Client: The target is mitochondrial distribution and morphology protein 35 from Plasmodiophora brassicae: MSQFEARCKDVKDVYDECFSKWYKGEFLRGNLQEGCIDEFKQYRECYMGALRDKVKEIKNQRDQAAEGDSGSQL

The starting antibody Fv, numbered sequentially along each chain, is: VH: QVQLKQSGPGLVQPSQSLSITCTVSGFLVQFYGFHWVRQSPGKGLEWLGVILHSGFHLYNTPFTSRLSINKDNSKSQVFFKMNSLQSNDTAIYYCARTDVFGNSPFEYWGQGTLVTVSA VL: DILLTQSPVILSVSPGERVSFSCRASQSVGKNLHWYQQRTNGSPRLLIKYASTPVSGIPSRFSGSGSGTDFTLSINSVESEDIADYYCQQNYRGPLTFGAGTKLELK

Predicted complex (target, then binder):
């Protein structure tokens, strides 16, 4: 489980339960019509939010490291 | 911006395995389904299988014993492997992306990989 | 399996003419029928999804209609760039299936 999935565990668990029932009950039996659309949207929105937060965190760390390591040689 | 780039063409001996990598960009792989479709003069466009955004898969019945579709979300790659190729497996193989759940029509296609199985 | 039968096999027309491509399903697929264009040496290109919805960027001369078992793709005024093979595809039930295609050529 990625760190983004872990941050979104509650909405992911709701989606995974719905998806597993749809997969076993419909998709494997050849019904390709999508299920669990609302649950998926909630999970994806949470995941994208967590991803955006992580990207901001990495940029801040790299900017701080670059400022602290701008010494000169020669 | 959405691109699906397939590994290059292949010459395969009978009974050997085929592996194709579809490397994707412009979207998060974990939210889309990916299908593999081949095209041959004898059978036209033929659906082979799908890997859903979740990693679950479904293969077309004639291929279930020799087809494996996998992906690596962190590398933005989808992998196709088919074993025990014969001459009638000569075709252009495509990866294609659906929108969500792997059930929408194929909006984006790779450039195709020509696979020739020697007689 | 749902069989898709496309007719005719070849359409020969002059530039500017209206053409129609037929696709008939062996059982109802509702509106889960999609149309692709494939030019020589190209990958398939989605034109019309869900029987009648054009994809963004597709020329307005392309349209689709139908539901259930009988579907039509139309080009109001054929242009030379429209020379290609055209395929229908259903995603209502697995396995996903394609029609055998209709070739469009200019006289």
């Amino acid at each position: 489980m990625s760190q983004f999935e872990a941050r979104c565990k509650d909405v992911k668990d709701v989606y995974d339960e719905c998806f597993s029932k749809w997969y076993k009950g419909e998709f494997l039996r050849g019904n390709l019509q999508e299920g669990c659309i609302d649950e998926f949207k909630q999970y994806r929105e949470c995941y994208m939010g967590a991803l955006r937060d992580k990207v901001k965190e990495i940029k801040n760390q790299r900017d701080q490291a670059a400022e602290g390591d701008s010494g000169s040689q020669l | 911006q959405v691109q699906l780039k397939q590994s290059g063409p292949g010459l395969v001996q009978p009974s050997q395995s085929l592996s194709i990598t579809c490397t994707v960009s412009g979207f998060l792989v974990q939210f889309y389904g990916f299908h593999w479709v081949r095209q041959s003069p004898g059978k036209g466009l033929e659906w082979l299988g799908v890997i859903l955004h979740s990693g679950f898969h479904l293969y077309n019945t004639p291929f279930t014993s020799r087809l494996s579709i996998n992906k690596d979300n962190s590398k933005s790659q989808v992998f196709f492997k088919m074993n025990s190729l014969q001459s009638n497996d000569t075709a252009i193989y495509y990866c294609a992306r659906t929108d969500v759940f792997g059930n929408s029509p194929f909006e984006y296609w790779g450039q195709g990989t020509l696979v020739t199985v020697s007689a | 399996d749902i069989l898709l039968t496309q007719s005719p096999v070849i359409l020969s027309v002059s530039p500017g003419e209206r053409v129609s491509f037929s696709c008939r399903a062996s059982q109802s697929v509702g509106k889960n029928l999609h149309w692709y264009q494939q030019r020589t040496n190209g990958s398939p290109r989605l034109l019309i999804k869900y029987a009648s919805t054009p994809v963004s960027g597709i020329p307005s001369r392309f349209s689709g209609s139908g539901s259930g078992t009988d579907f039509t793709l139309s080009i109001n005024s054929v242009e030379s760039e429209d020379i290609a093979d055209y395929y229908c595809q259903q995603n209502y039930r697995g396995p996903l299936t394609f029609g055998a295609g209709t070739k469009l050529e200019l006289k």

Consultant: Every structure and outcome here comes from a computational prediction, not a laboratory measurement.

Client: The first mutant is VH S54K+F56Y with VL G94S. Is predicted binding worse or better?

Consultant: VH Ser54 starts against the target's Phe19, VH Phe56 against its Phe19 and Tyr23, and VL Gly94 shares a backbone hydrogen bond with its Gly30. The prediction is better, so this mutant becomes the parent for further substitutions. VH Lys54 adds packing on the target's Tyr15 and a salt bridge to Asp16. VH Tyr56 keeps both aromatic partners, and VL Ser94 adds packing on Gly30. The charge pair plausibly helps, though no substitution is tested alone.

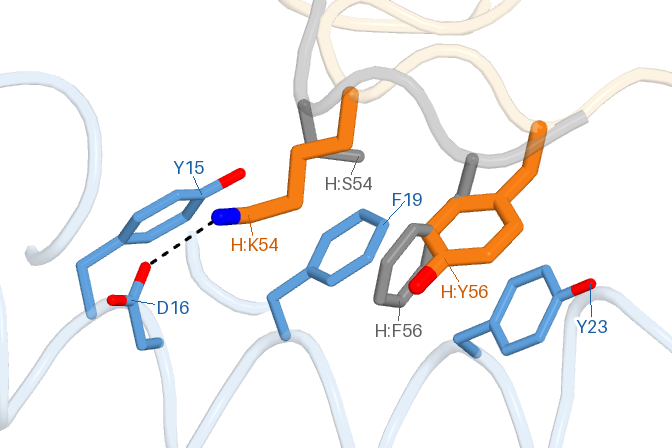
VH S54K+F56Y beside target Tyr15, Asp16, Phe19 and Tyr23, with old side chains gray, new ones orange and target residues blue. In every panel, a dashed line is a polar contact in that particular model; a bond that most other predictions lack is treated as absent in the text.

Client: Does VH Q30I+V100G with VL Y92L represent an improvement?

Consultant: VH Gln30 hydrogen-bonds to the target's Tyr47, VH Val100 touches Glu34, and VL Tyr92 contacts Gln33. Yes, a predicted improvement, and the new parent. VH Ile30 lies against Tyr47, while VH Gly100 makes little contact. VL Leu92 bonds backbone to backbone with the target's Leu32, and VL Arg93 gains a hydrogen bond to the Arg29 backbone. A closer fit to that target loop may contribute.

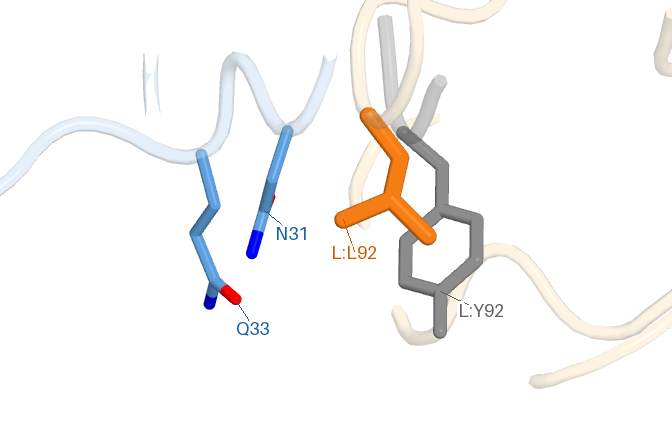
VL Y92L with target Asn31 and Gln33.

Client: What does VH F31G+L52R+F101K do to the predicted strength of the complex?

Consultant: VH Phe31 nestles among the target's Phe40, Tyr43, Arg44 and Tyr47. VH Leu52 meets Phe19, Tyr23 and Phe27, and VH Phe101 meets Tyr15, Phe19, Trp22 and Phe40. The modelled complex weakens greatly, so the parent stays. No reliable binding arrangement emerges, but removing three hydrophobic side chains and bringing two charges to an aromatic surface is a likely cause.

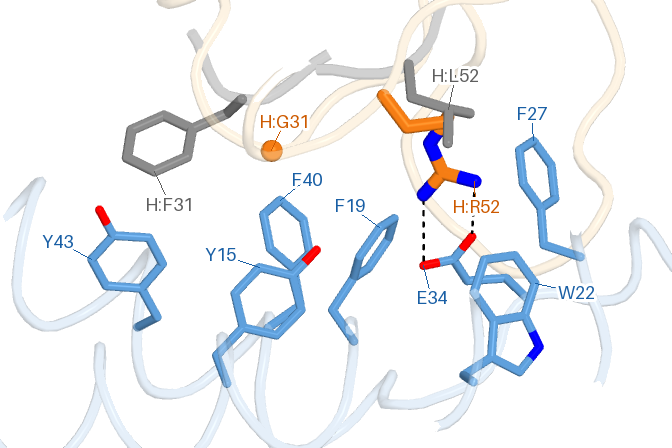
VH L52R and F31G with target residues including Phe19, Phe27, Phe40 and Tyr43.

Client: Is the antibody predicted to bind better or worse after VL N32Y+N91G+L92S+L96V?

Consultant: VL Asn32 and Asn91 only graze the target's loop. VL Leu92 rests on its Gln33, and VL Leu96 on its Leu32. Better, by prediction, and all four carry into the parent. VL Tyr32 now lies against Gln33, while VL Ser92 hydrogen-bonds to it and keeps the backbone bond to Leu32. VL Gly91 and Val96 make little contact. The Gln33 side chain seems better accommodated, with both a ring and a polar partner.

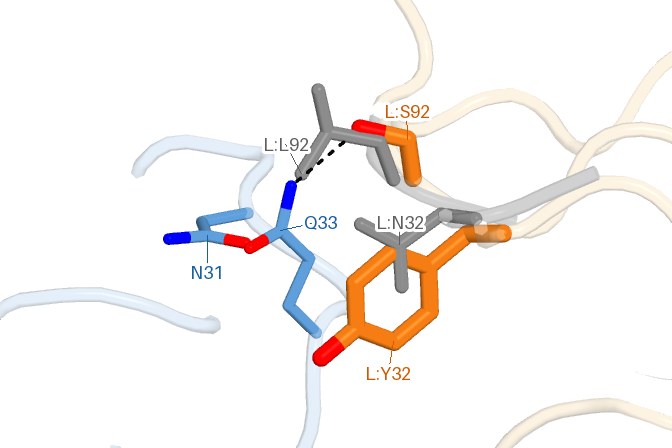
VL L92S and N32Y with target Asn31 and Gln33.

Client: What is the expected outcome of VH L52N+F101W with VL S94T?

Consultant: VH Leu52 covers the target's Phe19, Tyr23 and Phe27, VH Phe101 touches Phe19, Trp22 and Phe40, and VL Ser94 meets Gly30 and Leu32. Predicted binding is diminished, so we keep the parent. VL Thr94 preserves its contacts and VH Trp101 adds Glu34 and Gly35, but VH Asn52 only brushes Phe19. A polar amide is probably a poor replacement for leucine among these rings.

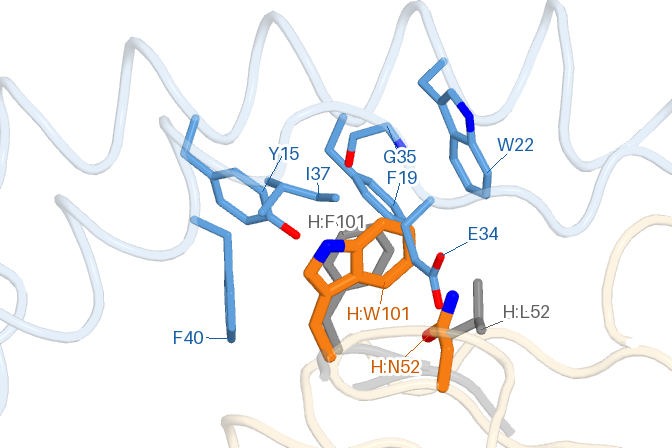
VH F101W and L52N with target residues including Phe19, Trp22, Gly35 and Phe40.

Client: Is computed binding worse or better with VH T98Q+G100V and VL S92L?

Consultant: VH Thr98 has no persistent target contact, VH Gly100 skims Glu34, and VL Ser92 hydrogen-bonds to Gln33. Neither; predicted binding is about the same, and the parent stands. VH Gln98 still finds no partner, and VH Val100 touches Glu34. VL Leu92 loses the Gln33 bond, but VL Tyr32 forms one, which may compensate.

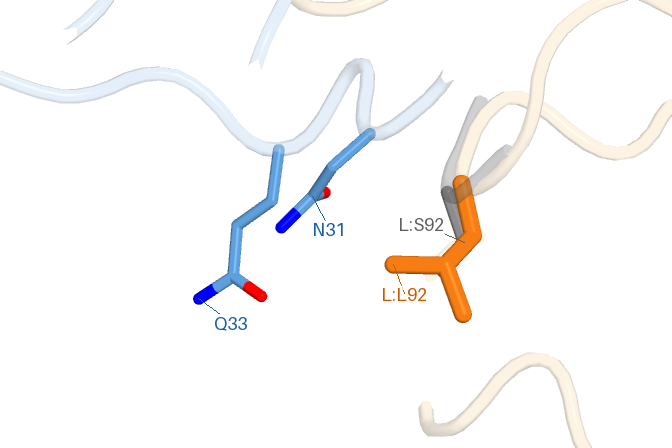
VL S92L with target Asn31 and Gln33.

Client: Is VH L28G with VL Y32R+S92P an improvement?

Consultant: VH Leu28 rests on the target's Tyr47 and Met48, while VL Tyr32 and Ser92 engage Gln33. No, a large predicted regression, and we discard it. Both new VL residues still reach Gln33, but VH Gly28 loses its hold on the helix. The hydrogen bonds from VH Asn103 and VL Arg93 to the target's backbone also vanish, so the damage may be spread across both regions.

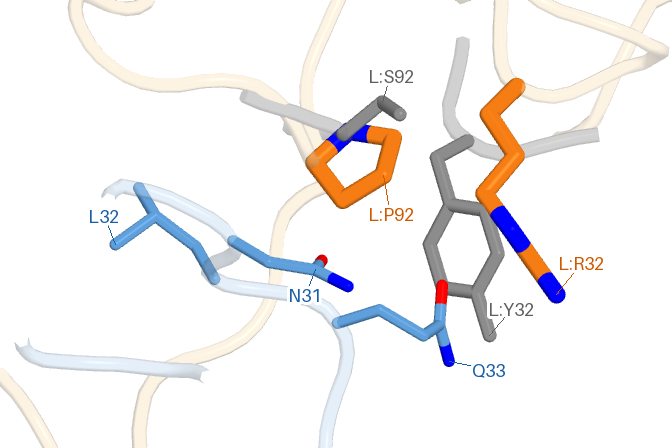
VL S92P and Y32R with target Asn31, Leu32 and Gln33.

Client: How does VH Y56R with VL R93K+S94P affect the complex?

Consultant: VH Tyr56 lies on the target's Phe19 and Tyr23. VL Arg93 bonds to the Arg29 backbone, and VL Ser94 to the Gly30 backbone. The complex is predicted to weaken greatly, leaving the parent in place. VH Arg56 loses Phe19, and both loop bonds disappear. Proline has no backbone NH to donate, and lysine's positive charge apparently cannot stand in for arginine's hydrogen-bonding geometry.

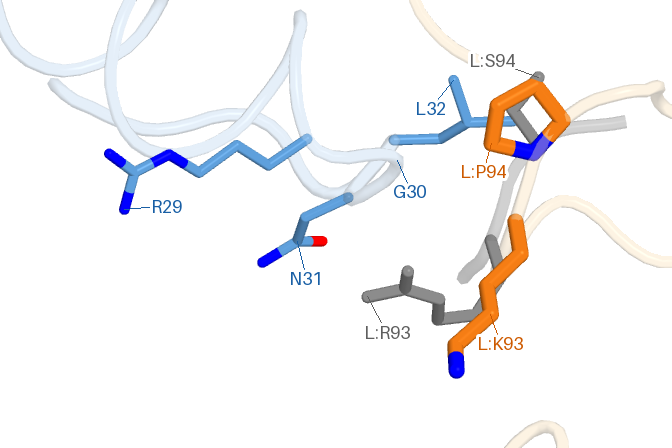
VL S94P and R93K with target Arg29, Gly30, Asn31 and Leu32.

Client: Would the antibody be expected to bind better or worse after VH L28F with VL S92L+R93E?

Consultant: VH Leu28 touches the target's Tyr47 and Met48, VL Ser92 bonds to Gln33, and VL Arg93 engages Arg29 and Gly30. Worse, apparently, in the prediction, so the parent is retained. VH Phe28 trades Tyr47 for Leu51, VL Leu92 gives up the Gln33 bond, and VL Glu93 loses Arg29. Since VL S92L also appears in a neutral mutant, the other two are likelier causes.

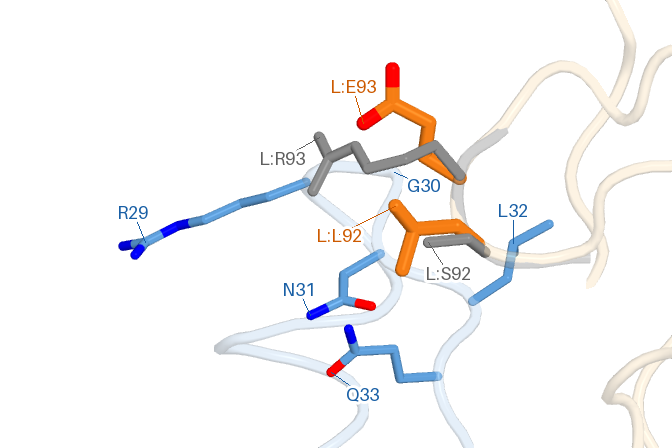
VL S92L+R93E with the target loop from Arg29 to Gln33.

Client: What should I expect from VH Y56F with VL S92T+R93N+S94G?

Consultant: VH Tyr56 contacts the target's Phe19 and Tyr23, while the three VL residues hydrogen-bond to Arg29, Gly30, Leu32 and Gln33. Diminished binding is expected, with no change of parent. VH Phe56 keeps both partners. VL Thr92 moves its backbone bond to Gln33, while VL Asn93 and Gly94 make only glancing contact. That points to a loosened grip on the loop.

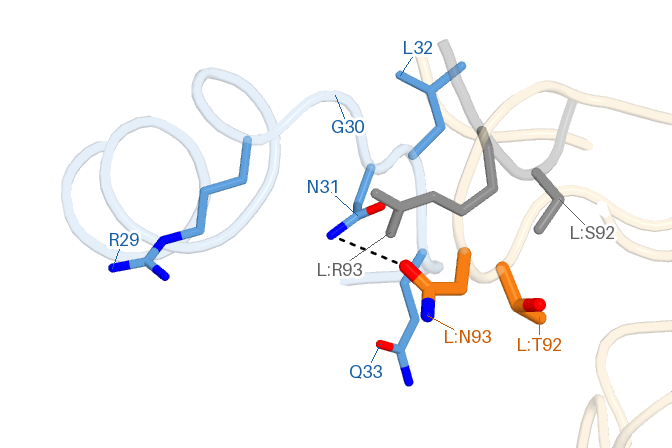
VL S92T+R93N with the target loop from Arg29 to Gln33.

Client: Is predicted binding worse or better with VH L52I+L58M and VL R93E?

Consultant: VH Leu52 spans the target's Phe19, Tyr23 and Phe27, VH Leu58 touches Phe27, and VL Arg93 holds the Arg29 backbone. Worse, as modelled, and the parent remains. VH Met58 keeps Phe27, but VH Ile52, branching nearer the backbone, misses Tyr23. VL Glu93 again loses the Arg29 bond, as a carboxylate cannot donate to a backbone carbonyl. Either loss could matter.

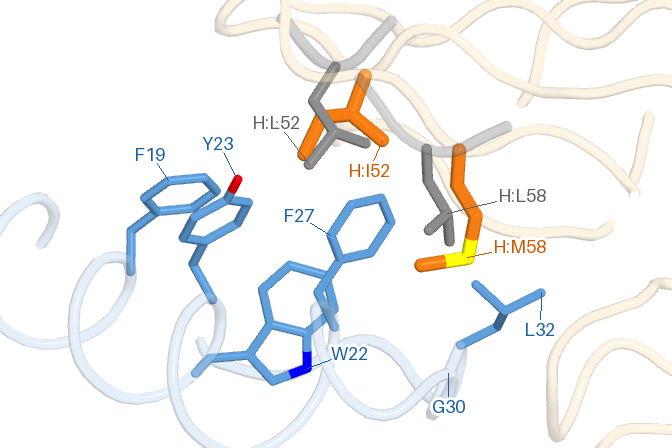
VH L52I+L58M with target residues including Phe19, Tyr23 and Phe27.

Client: Does VH H53K+F101L+N103G improve modelled binding?

Consultant: VH His53 hydrogen-bonds to the target's Tyr15, VH Phe101 meets Phe19, Trp22 and Phe40, and VH Asn103 bonds to the Leu32 backbone. No; predicted binding is neither better nor worse, so we stay with the parent. VH Lys53 takes over the Asp16 salt bridge from VH Lys54. VH Leu101 contacts Cys36 and Phe40, and VH Gly103 bonds to Leu32 through its own backbone. These exchanges seem to balance.

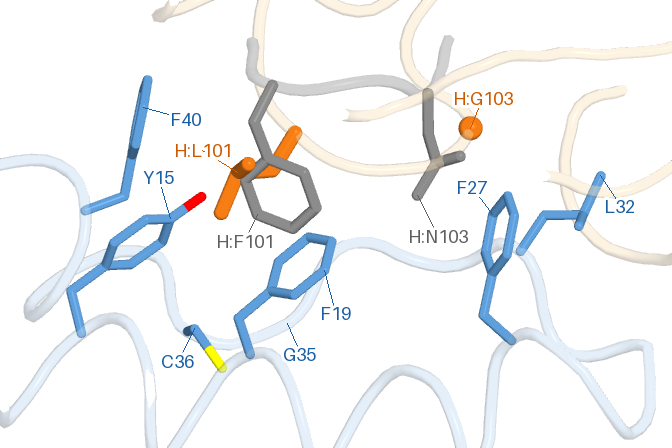
VH F101L+N103G with target residues including Leu32, Cys36 and Phe40.

Client: What does VH Y32E+V50G+F101H with VL V96L do to the complex?

Consultant: VH Tyr32, VH Val50 and VL Val96 lightly touch the target's Arg44, Phe27 and Leu32, respectively, and VH Phe101 sits against Phe19, Trp22 and Phe40. The predicted complex weakens, and the parent is kept. VL Leu96 settles on Leu32, but VH Glu32 and Gly50 have no lasting contacts. VH His101 leaves its aromatic partners for Tyr15 and the stretch from Glu34 to Ile37. It may be too polar for the original site.

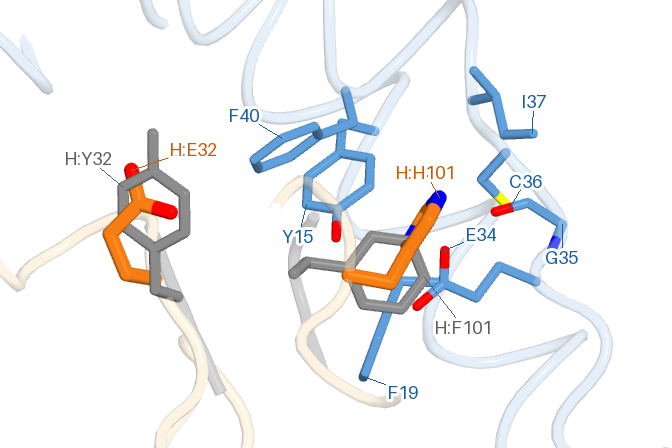
VH F101H and Y32E with target residues including Tyr15, Gly35, Ile37 and Phe40.

Client: Is the antibody predicted to bind better or worse after VH L28M+Y32W with VL Y32F+V96R?

Consultant: VH Leu28 meets the target's Tyr47 and Met48, and VL Tyr32 meets Gln33. VH Tyr32 and VL Val96 graze Arg44 and Leu32, respectively. Far worse, by prediction, so nothing carries forward. VH Met28 and VL Phe32 keep their partners, VH Trp32 has none, and VL Ser92 loses its Gln33 bond. The contacts hardly explain so large a drop, though VL Arg96 may put a charge unfavorably near Leu32.

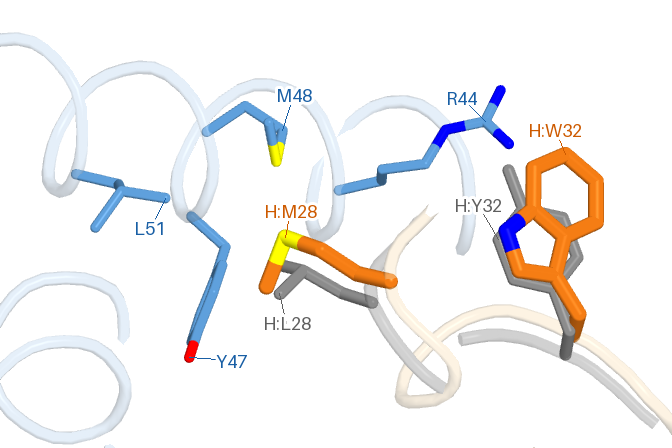
VH L28M+Y32W with target Arg44, Tyr47, Met48 and Leu51.

Client: What is the expected outcome of VH F31D+F101K with VL G91I?

Consultant: Both VH phenylalanines touch the target's Phe40 and neighboring aromatics, while VL Gly91 skims Leu32 and Gln33. Greatly diminished binding is predicted; the parent stands. VL Ile91 gains packing on Leu32, but VH Asp31 detaches, VH Leu28 loses Tyr47 and Met48, and VH Lys101 turns to Glu34 and Gly35. Charged groups seem unable to replace rings on this hydrophobic face.

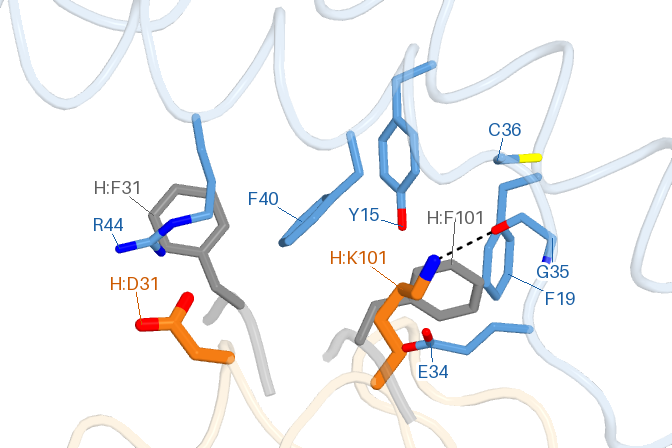
VH F101K and F31D with target residues including Glu34, Gly35, Phe40 and Arg44.

Client: Is computed binding worse or better with VH F31Y+L58F and VL Y32M?

Consultant: VH Phe31 contacts the target's Phe40, Tyr43, Arg44 and Tyr47, VH Leu58 contacts Phe27, and VL Tyr32 contacts Gln33. Much worse in the prediction, so the parent is unchanged. VH Phe58 and VL Met32 keep their partners, although VL Ser92 loses its Gln33 bond. VH Tyr31 loses Phe40 and Arg44, suggesting that even an added hydroxyl fits poorly there.

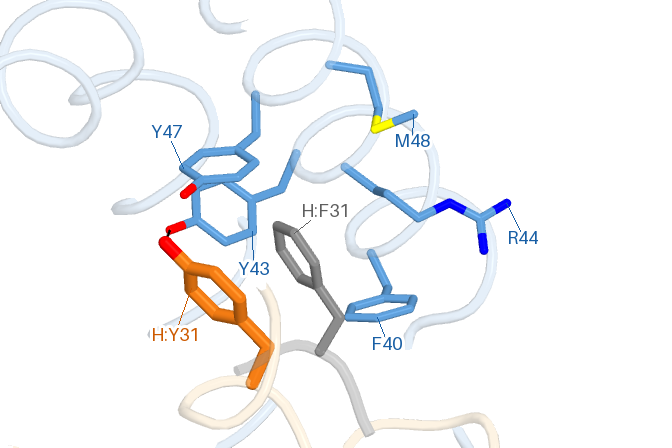
VH F31Y with target Phe40, Tyr43, Arg44, Tyr47 and Met48.

Client: Does VH I30R+F31L+L52V represent an improvement?

Consultant: VH Ile30 lies on the target's Tyr47, VH Phe31 reaches from Phe40 to Tyr47, and VH Leu52 spans Phe19, Tyr23 and Phe27. No, a large predicted regression, and it is set aside. VH Arg30 adds a hydrogen bond to Tyr47, but VH Leu31 loses Phe40 and Tyr43, and VH Val52 retains only Phe27. Hydrophobicity alone seems insufficient without the right shape and reach.

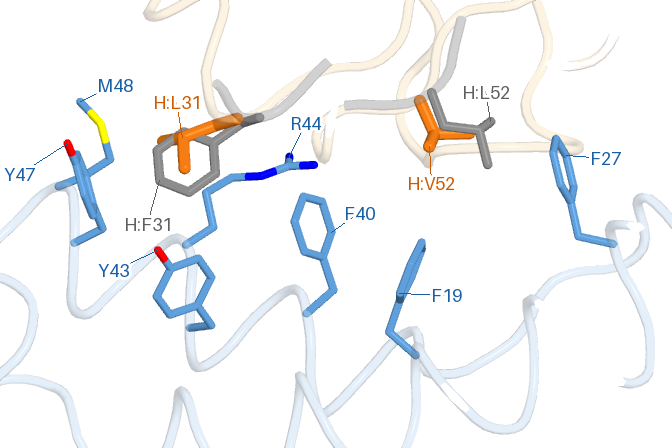
VH F31L+L52V with target residues including Phe19, Phe27, Phe40 and Tyr47.

Client: Which design is best overall?

Consultant: The fourth mutant, which carries VH Q30I+S54K+F56Y+V100G and VL N32Y+N91G+Y92S+G94S+L96V. It is predicted to bind far better than the start, with moderate confidence in the interface. Its sequence is: VH: QVQLKQSGPGLVQPSQSLSITCTVSGFLVIFYGFHWVRQSPGKGLEWLGVILHKGYHLYNTPFTSRLSINKDNSKSQVFFKMNSLQSNDTAIYYCARTDGFGNSPFEYWGQGTLVTVSA VL: DILLTQSPVILSVSPGERVSFSCRASQSVGKYLHWYQQRTNGSPRLLIKYASTPVSGIPSRFSGSGSGTDFTLSINSVESEDIADYYCQQGSRSPVTFGAGTKLELK

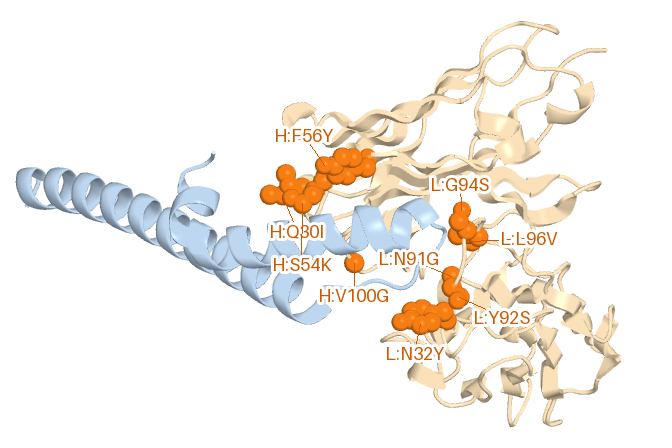
The whole final complex, with the target pale blue, the binder pale orange and side chains that differ from the start as orange spheres.

Client: So what does this target want from a binder?

Consultant: The predictions favor well-fitted hydrophobic side chains on its helices: VH Phe31 against Phe40, Tyr43, Arg44 and Tyr47, with VH Leu28 and Ile30 alongside, and VH Leu52 and an aromatic at VH 56 over Phe19 and Tyr23. VH 101 suits phenylalanine, with leucine tolerated in one combination. A lysine at VH 54, or perhaps 53, can pair with the target's Asp16.

On the loop from Arg29 to Gln33, they favor hydrogen bonds from VL Arg93, VL Ser94, VL 92 and VH 103, mostly to the target's backbone, with VL Tyr32 against Gln33.

Every mutant replacing VH Leu28, Phe31 or Leu52, or VL Tyr32 or Arg93, fares worse, though always alongside other substitutions. The predictions argue against charged or polar side chains at VH 31, 52 and 101, shortening the hydrophobic anchors, and proline at VL 94, where the backbone needs to hydrogen-bond.